Reshaping a nanobody against a MoaD/ThiS family protein

A phenylalanine on a strand near the target's C-terminus stands at the centre of this site, with another phenylalanine and leucines beside it. Charged residues border this hydrophobic patch on one side, and a threonine-bearing turn and the C-terminal tail lie on the other. The target is a MoaD/ThiS family protein from unclassified Gammaproteobacteria, and the binder is a nanobody. All structures and effects on binding described here come from a computational model, and none has been measured.

Target sequence: MTTIRFTSTIQRHVSAPDLEVDANTVDEALDRYFDRYPDVRSYVLDNQGAVRHHMLVLADGISITDRLRLSDSVGSDTELFIFQALSGG

Starting nanobody: QVQLVESGGGLVQAGGSLTLSCVASGRTSSLGTMGWFRQAPGKEREFVAAIMLRYNYRNYADSVKGRFTISRDDAKNTVYLQMNSLKPEETAVYYCAAVDDEDLNDSPGYWDYWGQGTQVTVSS

Structure prediction before any mutation:
């Protein structure tokens, strides 16, 4: 099972609890997440399905490489950690 | 409550190096991110570097990338800022900061805990 986890800052805006899903890629994992928690999608992805500019997605602490199609592999012990890097000035 | 104490500041010639330390004490198990800000005379406090303690994910201001390195010692609740190739304009009071959240934010108002600061003076 791949674990999907959001930071507490995002959880102040939308219900985004931890979830374990059975998936082989980042896009498959996130699709299963959004089936359960659809309001989270717009915080993570733009209207083209790419990771939003200010969002970071780490697979076991390493930034994913395919932010457009989300094709990076995940496994049964992978943790996807999703958060914002905000520049407020 | 969390207390942060900086050390390692001082006088250094341009091109030189310093290492700053920040020791966290108190209820440190809830800390998600630690970092460094600096304030030169007459200027606003500005972001320098941060480390998200999960995975040691690091973020730097553009002005210091490649010259400064943030690191930590898990066993001692200590964060370090290695500053190399220092420039006179980097003369400032350097502040350690921390927040419970695991997010990265370069705005001072985001950060909940602050040290008292340590003076760094870079002479030409």
């Amino acid at each position: 099972m791949t674990t999907i986890r959001f930071t507490s800052t995002i959880q102040r805006h939308v219900s985004a609890p931890d979830l374990e899903v059975d998936a082989n890629t980042v896009d498959e994992a996130l699709d299963r997440y959004f089936d359960r928690y659809p309001d989270v999608r717009s915080y993570v992805l733009d209207n083209q399905g790419a990771v939003r500019h200010h969002m970071l997605v780490l697979a076991d602490g390493i930034s994913i490489t395919d932010r457009l199609r989300l094709s990076d592999s995940v496994g049964s012990d992978t943790e996807l950690f999703i958060f914002q890097a905000l520049s407020g000035g | 409550q969390v207390q942060l104490v900086e050390s390692g500041g001082g006088l250094v010639q341009a091109g030189g190096s310093l290492t700053l330390s920040c020791v966290a004490s108190g209820r440190t198990s809830s800390l998600g991110t630690m970092g460094w800000f600096r304030q030169a005379p007459g200027k606003e406090r500005e972001f320098v570097a941060a480390i998200m303690l999960r995975y040691n994910y690091r973020n730097y201001a553009d002005s210091v990338k490649g010259r400064f390195t943030i690191s930590r010692d898990d066993a001692k609740n200590t964060v370090y800022l290695q500053m190399n190739s220092l420039k006179p304009e980097e003369t400032a009071v350097y502040y350690c900061a921390a927040v419970d959240d695991e997010d990265l934010n370069d705005s001072p108002g985001y950060w909940d805990y602050w040290g008292q600061g340590t003076q760094v003076t870079v002479s030409s």

Numbering runs sequentially along each chain, without an antibody scheme. At the outset, the binder's CDR2 lays Met52, Tyr55 and Tyr57 across the patch formed by target Leu56, Leu58, Phe81 and Phe83, while its CDR3 reaches the turn at Thr7 and Thr9 and follows the tail from Leu86 to Gly88. Each step makes one or more swaps in the parent, the best design so far, and is compared with it.

The first step, Y110I in CDR3, is predicted to bind worse. Binder Tyr110 only grazes target Thr9, yet with isoleucine the model finds no reliable pose. So faint a contact does not explain the result, and the ring may instead help to support CDR3 itself.

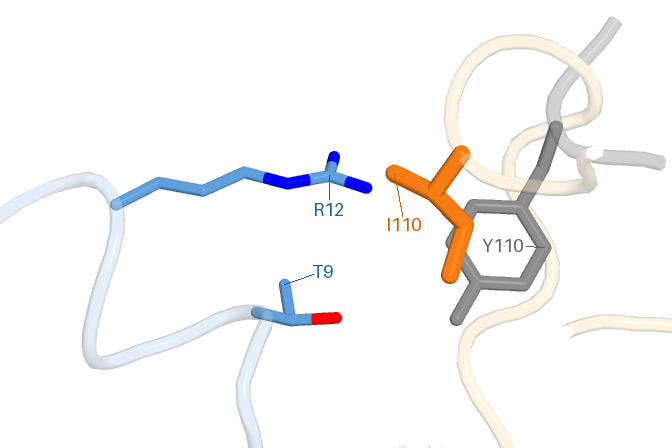
Y110I near target Thr9 and Arg12, with the old side chain gray, the new one orange and target residues blue. Each close-up shows one of several predicted models, with close polar atoms joined by dashes; some don't hold up in repeat predictions, and the text doesn't count them.

With R54W in CDR2, the nanobody is predicted to bind worse. Binder Arg54 forms a salt bridge with target Glu79, although it also sits near the like charge of Arg5. Tryptophan removes both the attraction and the repulsion, and the pose becomes uncertain. This charged edge appears to suit a flexible cation more than a bulky ring.

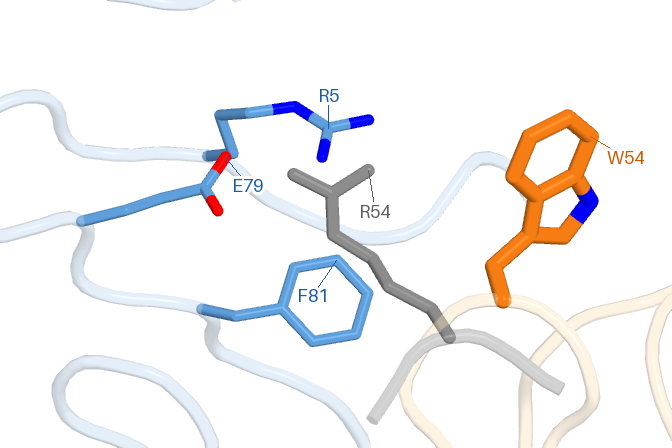
R54W beside target Arg5, Glu79 and Phe81.

The CDR3 pair D103S/Y110R is predicted to bind worse. Binder Asp103 rests against target Thr7 and Thr9 and hydrogen bonds to both. Serine is shorter and uncharged, while arginine replaces the ring at position 110 with a positive charge. No dependable pose emerges, and either swap could be responsible.

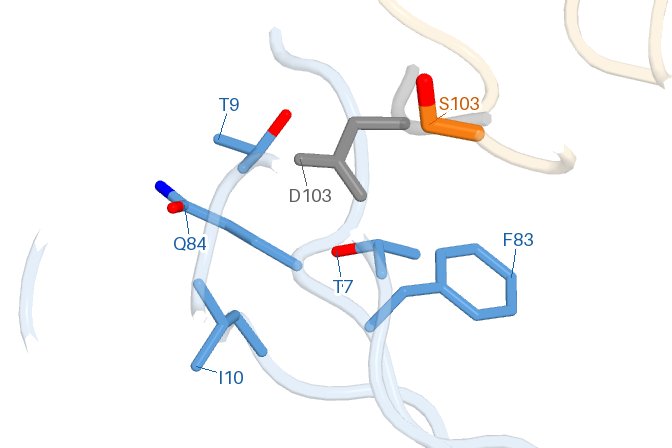
D103S among target Thr7, Thr9, Ile10, Phe83 and Gln84.

D101S/L104F, also in CDR3, is predicted to bind far better and becomes the parent. Binder Asp101 gives up a hydrogen bond to target Ser8 and a salt bridge with Arg12, leaving a serine that merely brushes Thr7 and Thr9. Phe104 keeps the leucine's contact with target Phe83 and its backbone bond to Leu86, and adds packing on Ala85 and a backbone bond to Gln84.

Nearby, binder Asp103 gains a hydrogen bond to the Gln84 backbone. In CDR2, Tyr55 reaches target Leu58, and Tyr57 trades contact with Leu56 for a hydrogen bond to Ser63. Closer pairing of CDR3 with the target's main chain plausibly outweighs the lost salt bridge, though neither swap can be credited alone.

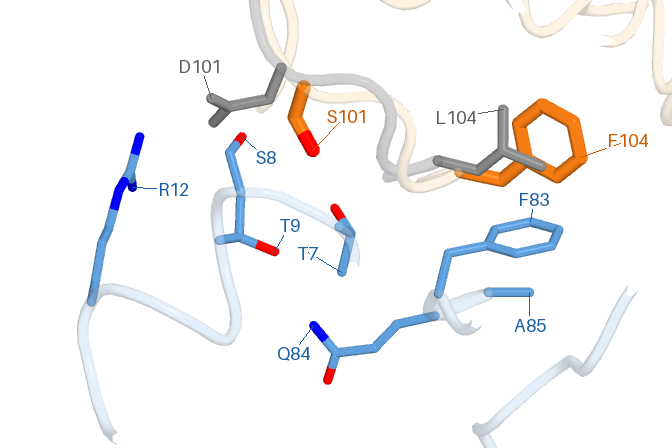
L104F and D101S with target Thr7, Ser8, Thr9, Arg12, Phe83, Gln84 and Ala85.

S107A leaves predicted binding about the same, and the parent stays. Binder Ser107 only skims target Gly88, and alanine makes no lasting contact. Elsewhere, Tyr57 regains target Leu56 while Phe104 slips off Phe83. The hydroxyl at this margin of CDR3 seems to contribute little.

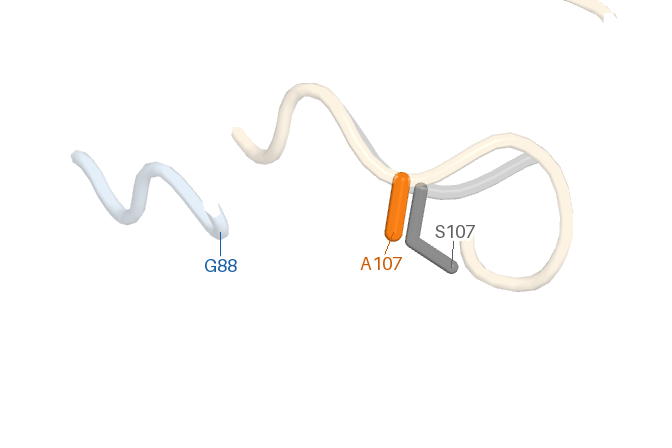
S107A next to target Gly88.

The CDR2 swap M52I is predicted to bind far worse. Binder Met52 lies against target Phe81 and Phe83, whereas the isoleucine variant has no convincing pose. Both side chains are hydrophobic, so shape is the likely cause: isoleucine branches right beside the backbone and may not fit where methionine does.

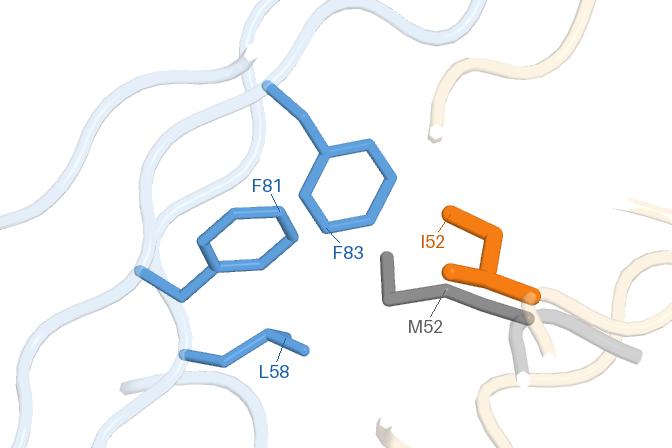
M52I facing target Leu58, Phe81 and Phe83.

T33W in CDR1 yields a design predicted to bind better, and it is carried forward. Binder Thr33 has no stable contact with the target, but the much larger tryptophan reaches Phe83. Tyr57 returns to target Leu56 and lets go of Ser63, Tyr55 leaves Leu58, and Glu102 loses its salt bridge with Arg5. Covering more of the central aromatic ring apparently repays those losses.

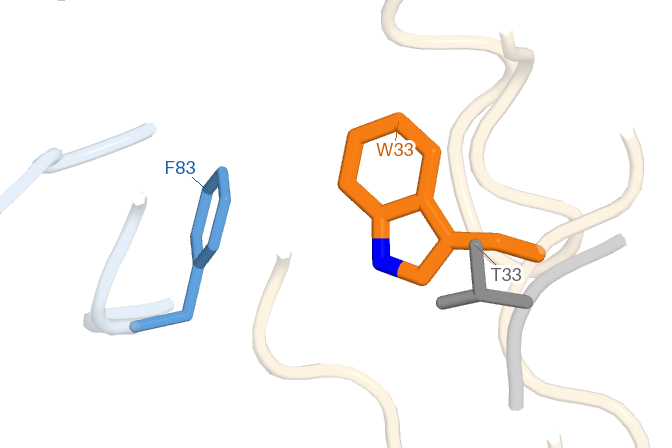
T33W alongside target Phe83.

Y110F makes no appreciable difference to predicted binding and is not kept. Neither ring holds a contact with the target in this parent. Together with the isoleucine result, this suggests that the hydroxyl is dispensable while the aromatic ring serves some purpose within the nanobody.

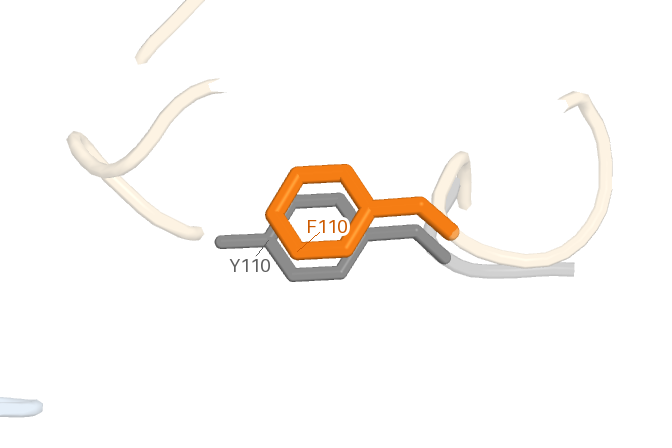
Y110F, with no target residue close enough to be drawn.

Combining swaps in CDR2 and CDR3, Y55Q/F104P is predicted to bind far worse. Binder Tyr55 packs against target Gly61 and Phe81 and hydrogen bonds to Glu79, while Phe104 pairs its backbone with Gln84 and Leu86. Glutamine lacks the flat packing surface, and proline lacks the amide hydrogen that backbone pairing uses. Either could account for the failure to settle into a pose.

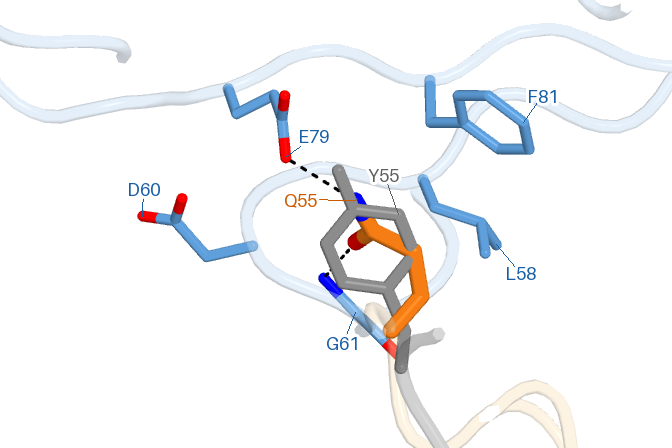
Y55Q near target Leu58, Asp60, Gly61, Glu79 and Phe81.

The nanobody carrying Y57I is predicted to bind far worse. Binder Tyr57 spans target Leu56, Leu58 and Phe83, and isoleucine retains Leu58 and Phe83 but misses Leu56. Its neighbours shift too: Trp33 loses Phe83 and Met52 loses Leu58 and Phe81, although Tyr55 picks up Leu58. The broad ring thus seems to help seat the surrounding binder residues on the patch.

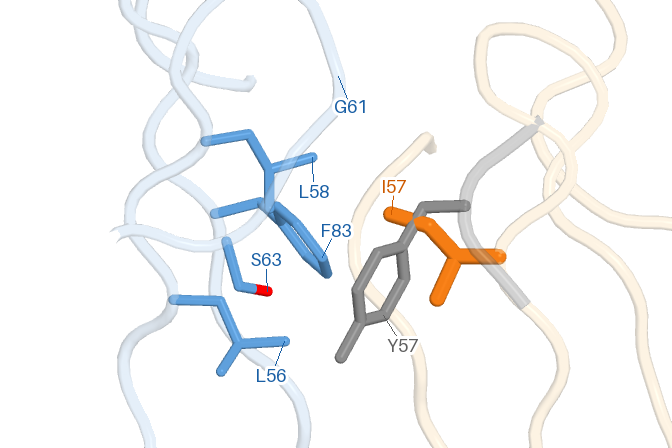
Y57I over target Leu56, Leu58, Gly61, Ser63 and Phe83.

Y57S, at the same position, is predicted to bind far worse. The tyrosine's packing across target Leu56, Leu58 and Phe83 shrinks to a glancing contact with Leu58. Since neither a small hydroxyl side chain nor an aliphatic one substitutes, the position probably needs the reach and area of the ring.

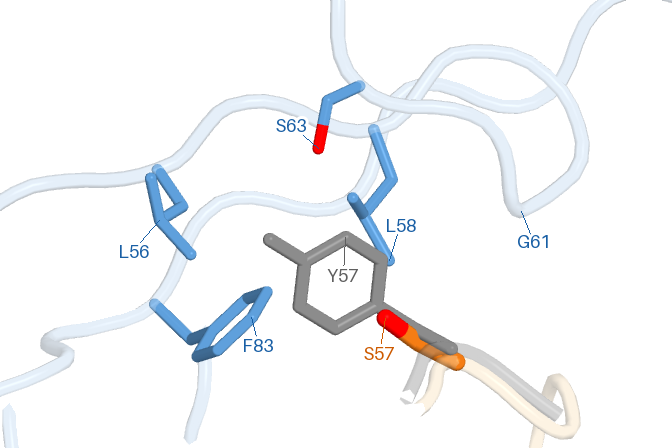
Y57S over target Leu56, Leu58, Gly61, Ser63 and Phe83.

D103N/D106T is predicted to bind far worse. Binder Asn103 preserves the aspartate's contacts with target Thr7 and Gln84 but neither packs against Thr9 nor bonds to it. Thr106 still bonds to the backbone of Leu86 and Gly88 and lies against Ser87, but the hydrogen bond to Ser87 is gone. Each swap removes a carboxylate and its bond to a hydroxyl-bearing residue, a plausible cost whose division between them is unknown.

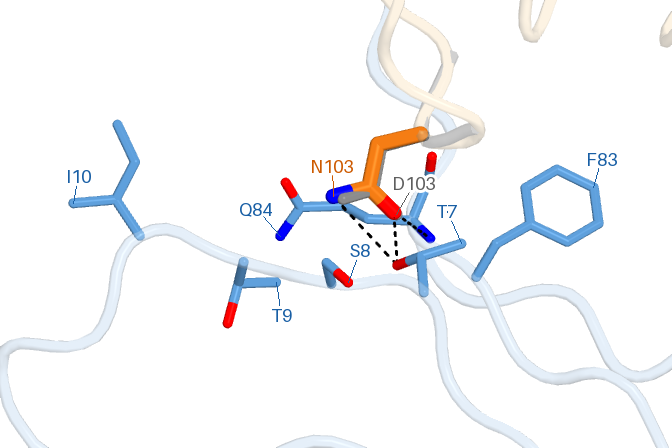
D103N among target Thr7, Ser8, Thr9, Ile10, Phe83 and Gln84.

D103H on its own is predicted to bind far worse. Binder Asp103 fits between target Thr7, Thr9 and Gln84, hydrogen bonding to the threonines and the Gln84 backbone. With histidine, no pose can be trusted. A bulkier ring without negative charge probably cannot satisfy this tight cluster of donors.

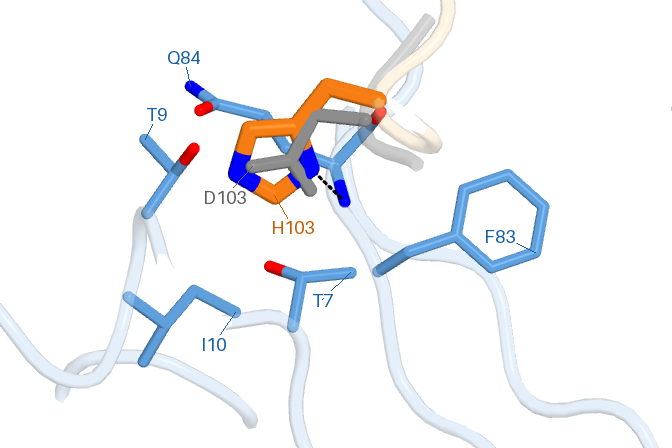
D103H among target Thr7, Thr9, Ile10, Phe83 and Gln84.

With F104I, the design is predicted to bind worse. Isoleucine keeps the backbone bonds to target Gln84 and Leu86 and the packing on Ala85, and binder Asn105 even gains contact with Leu86. The contacts therefore do not explain the decline, although the comparison supports keeping phenylalanine here.

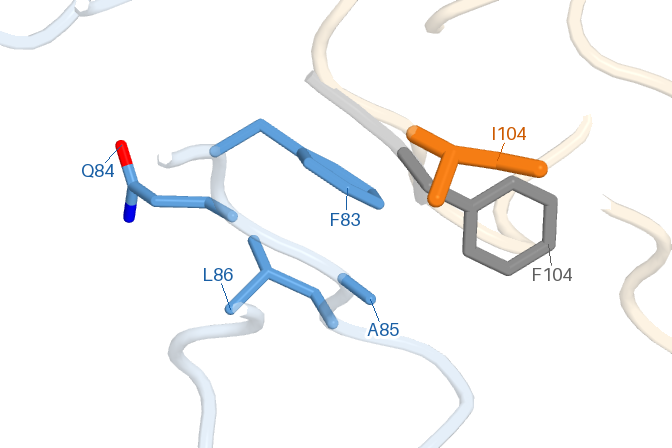
F104I along target Phe83, Gln84, Ala85 and Leu86.

Predicted binding is essentially unchanged by E102G, which is not adopted. In this parent, binder Glu102 lies against target Phe81 without bridging to Arg5. Glycine leaves only fleeting contacts with Thr7, Phe81 and Phe83, so the glutamate's packing appears to be worth little.

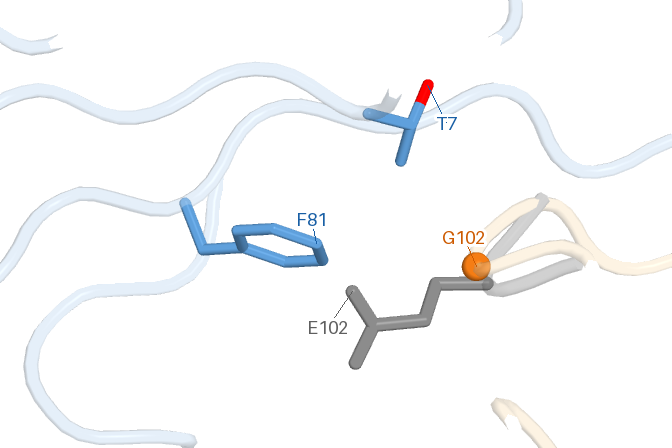
E102G near target Thr7 and Phe81.

D103P/F104L is predicted to bind far worse. Proline has no carboxylate to offer target Thr7, Thr9 and the Gln84 backbone, and it constrains CDR3 just where the loop pairs with the target. Leucine restores the starting residue at position 104, against Ala85. The pose is unresolved, and earlier results make the loss of Asp103 a likely contributor, though the swaps are not separated here.

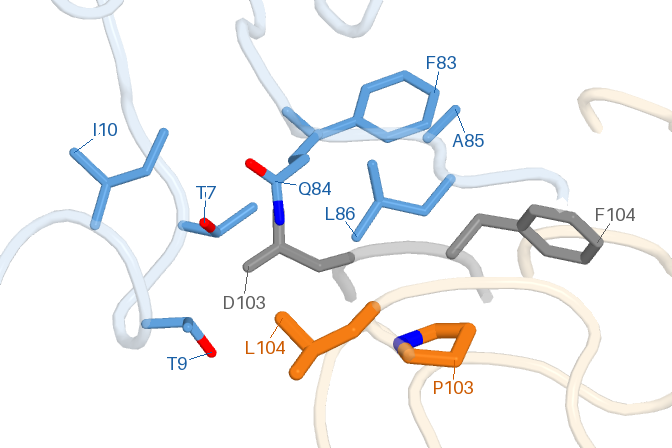
D103P and F104L laid onto the parent's pose, with target Thr7, Thr9, Ile10, Phe83, Gln84, Ala85 and Leu86.

M52L is predicted to bind better and becomes the new parent. Leucine keeps the methionine's packing on target Phe81 and Phe83 while giving up Leu58. Along the charged edge, binder Arg54 now packs against target Arg5 and recovers its salt bridge with Glu79, and Tyr55 gains a hydrogen bond to Arg5. Leucine branches one carbon farther out than isoleucine, which may let it fit the aromatic pair while seating CDR2 more favorably.

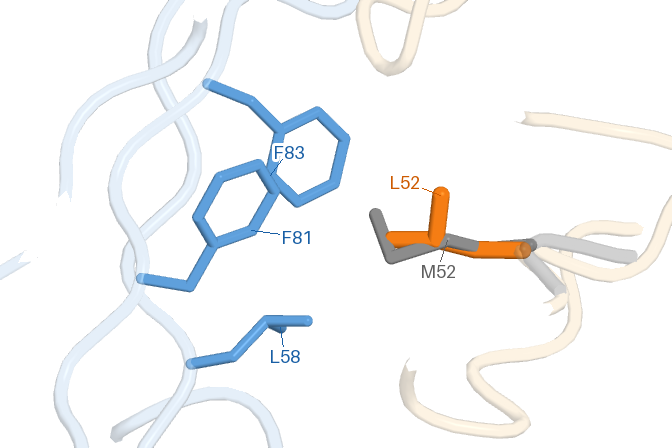
M52L facing target Leu58, Phe81 and Phe83.

Repeated in the Leu52 parent, D103H is predicted to bind far worse. Binder Asp103 still bonds to target Thr7, Thr9 and the Gln84 backbone, and histidine again leaves the model without a credible pose. The change in CDR2 evidently does not relax the demands of this polar pocket.

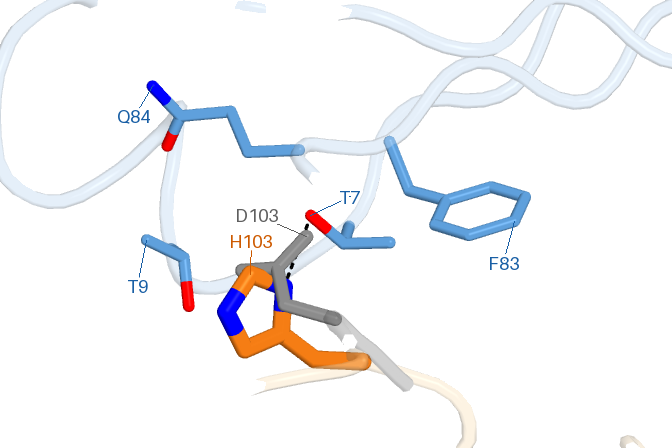
D103H beside target Thr7, Thr9, Phe83 and Gln84.

The best design overall carries T33W/M52L/D101S/L104F. It has a confidently modelled interface and is predicted to bind far better than the starting nanobody.

Final nanobody: QVQLVESGGGLVQAGGSLTLSCVASGRTSSLGWMGWFRQAPGKEREFVAAILLRYNYRNYADSVKGRFTISRDDAKNTVYLQMNSLKPEETAVYYCAAVDSEDFNDSPGYWDYWGQGTQVTVSS

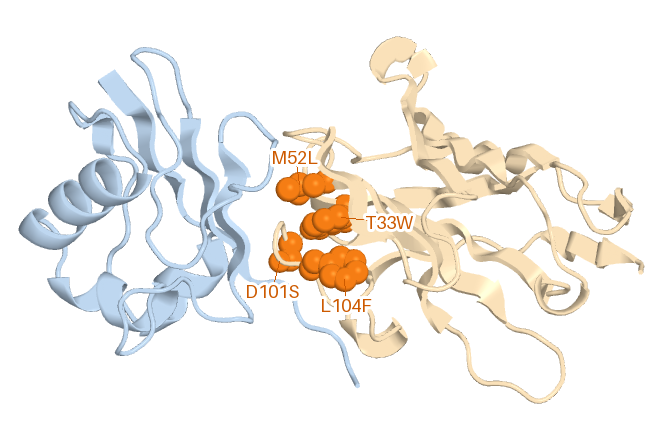
The whole final complex, with the target pale blue, the binder pale orange and the side chains that differ from the start as orange spheres.

The predictions favor a binder that covers the target's hydrophobic patch with well-fitted side chains: tryptophan at binder position 33 against Phe83, leucine at 52 against Phe81 and Phe83, and tyrosine at 57 across Leu56, Leu58 and Phe83. At the charged edge they favor keeping Arg54 opposite target Glu79. In CDR3 they favor a compact carboxylate at 103 for target Thr7, Thr9 and the Gln84 backbone, followed by phenylalanine at 104, whose main chain pairs with Gln84 and Leu86. Binder Tyr55, Ser101 and Asp106 also belong to the preferred design, but were varied only alongside other swaps.

The models argue against isoleucine at binder positions 52, 104 and 110, tryptophan at 54, smaller side chains at 57, and replacing Asp103. Proline at 103 or 104 is suspect as well, on the evidence of paired swaps. Positions 102 and 107 tolerate the smaller residues tried, and 110 accepts either tyrosine or phenylalanine. Above all, the predictions favor close cover of target Phe83 together with an intact set of hydrogen bonds from CDR3 to the threonine turn and the tail.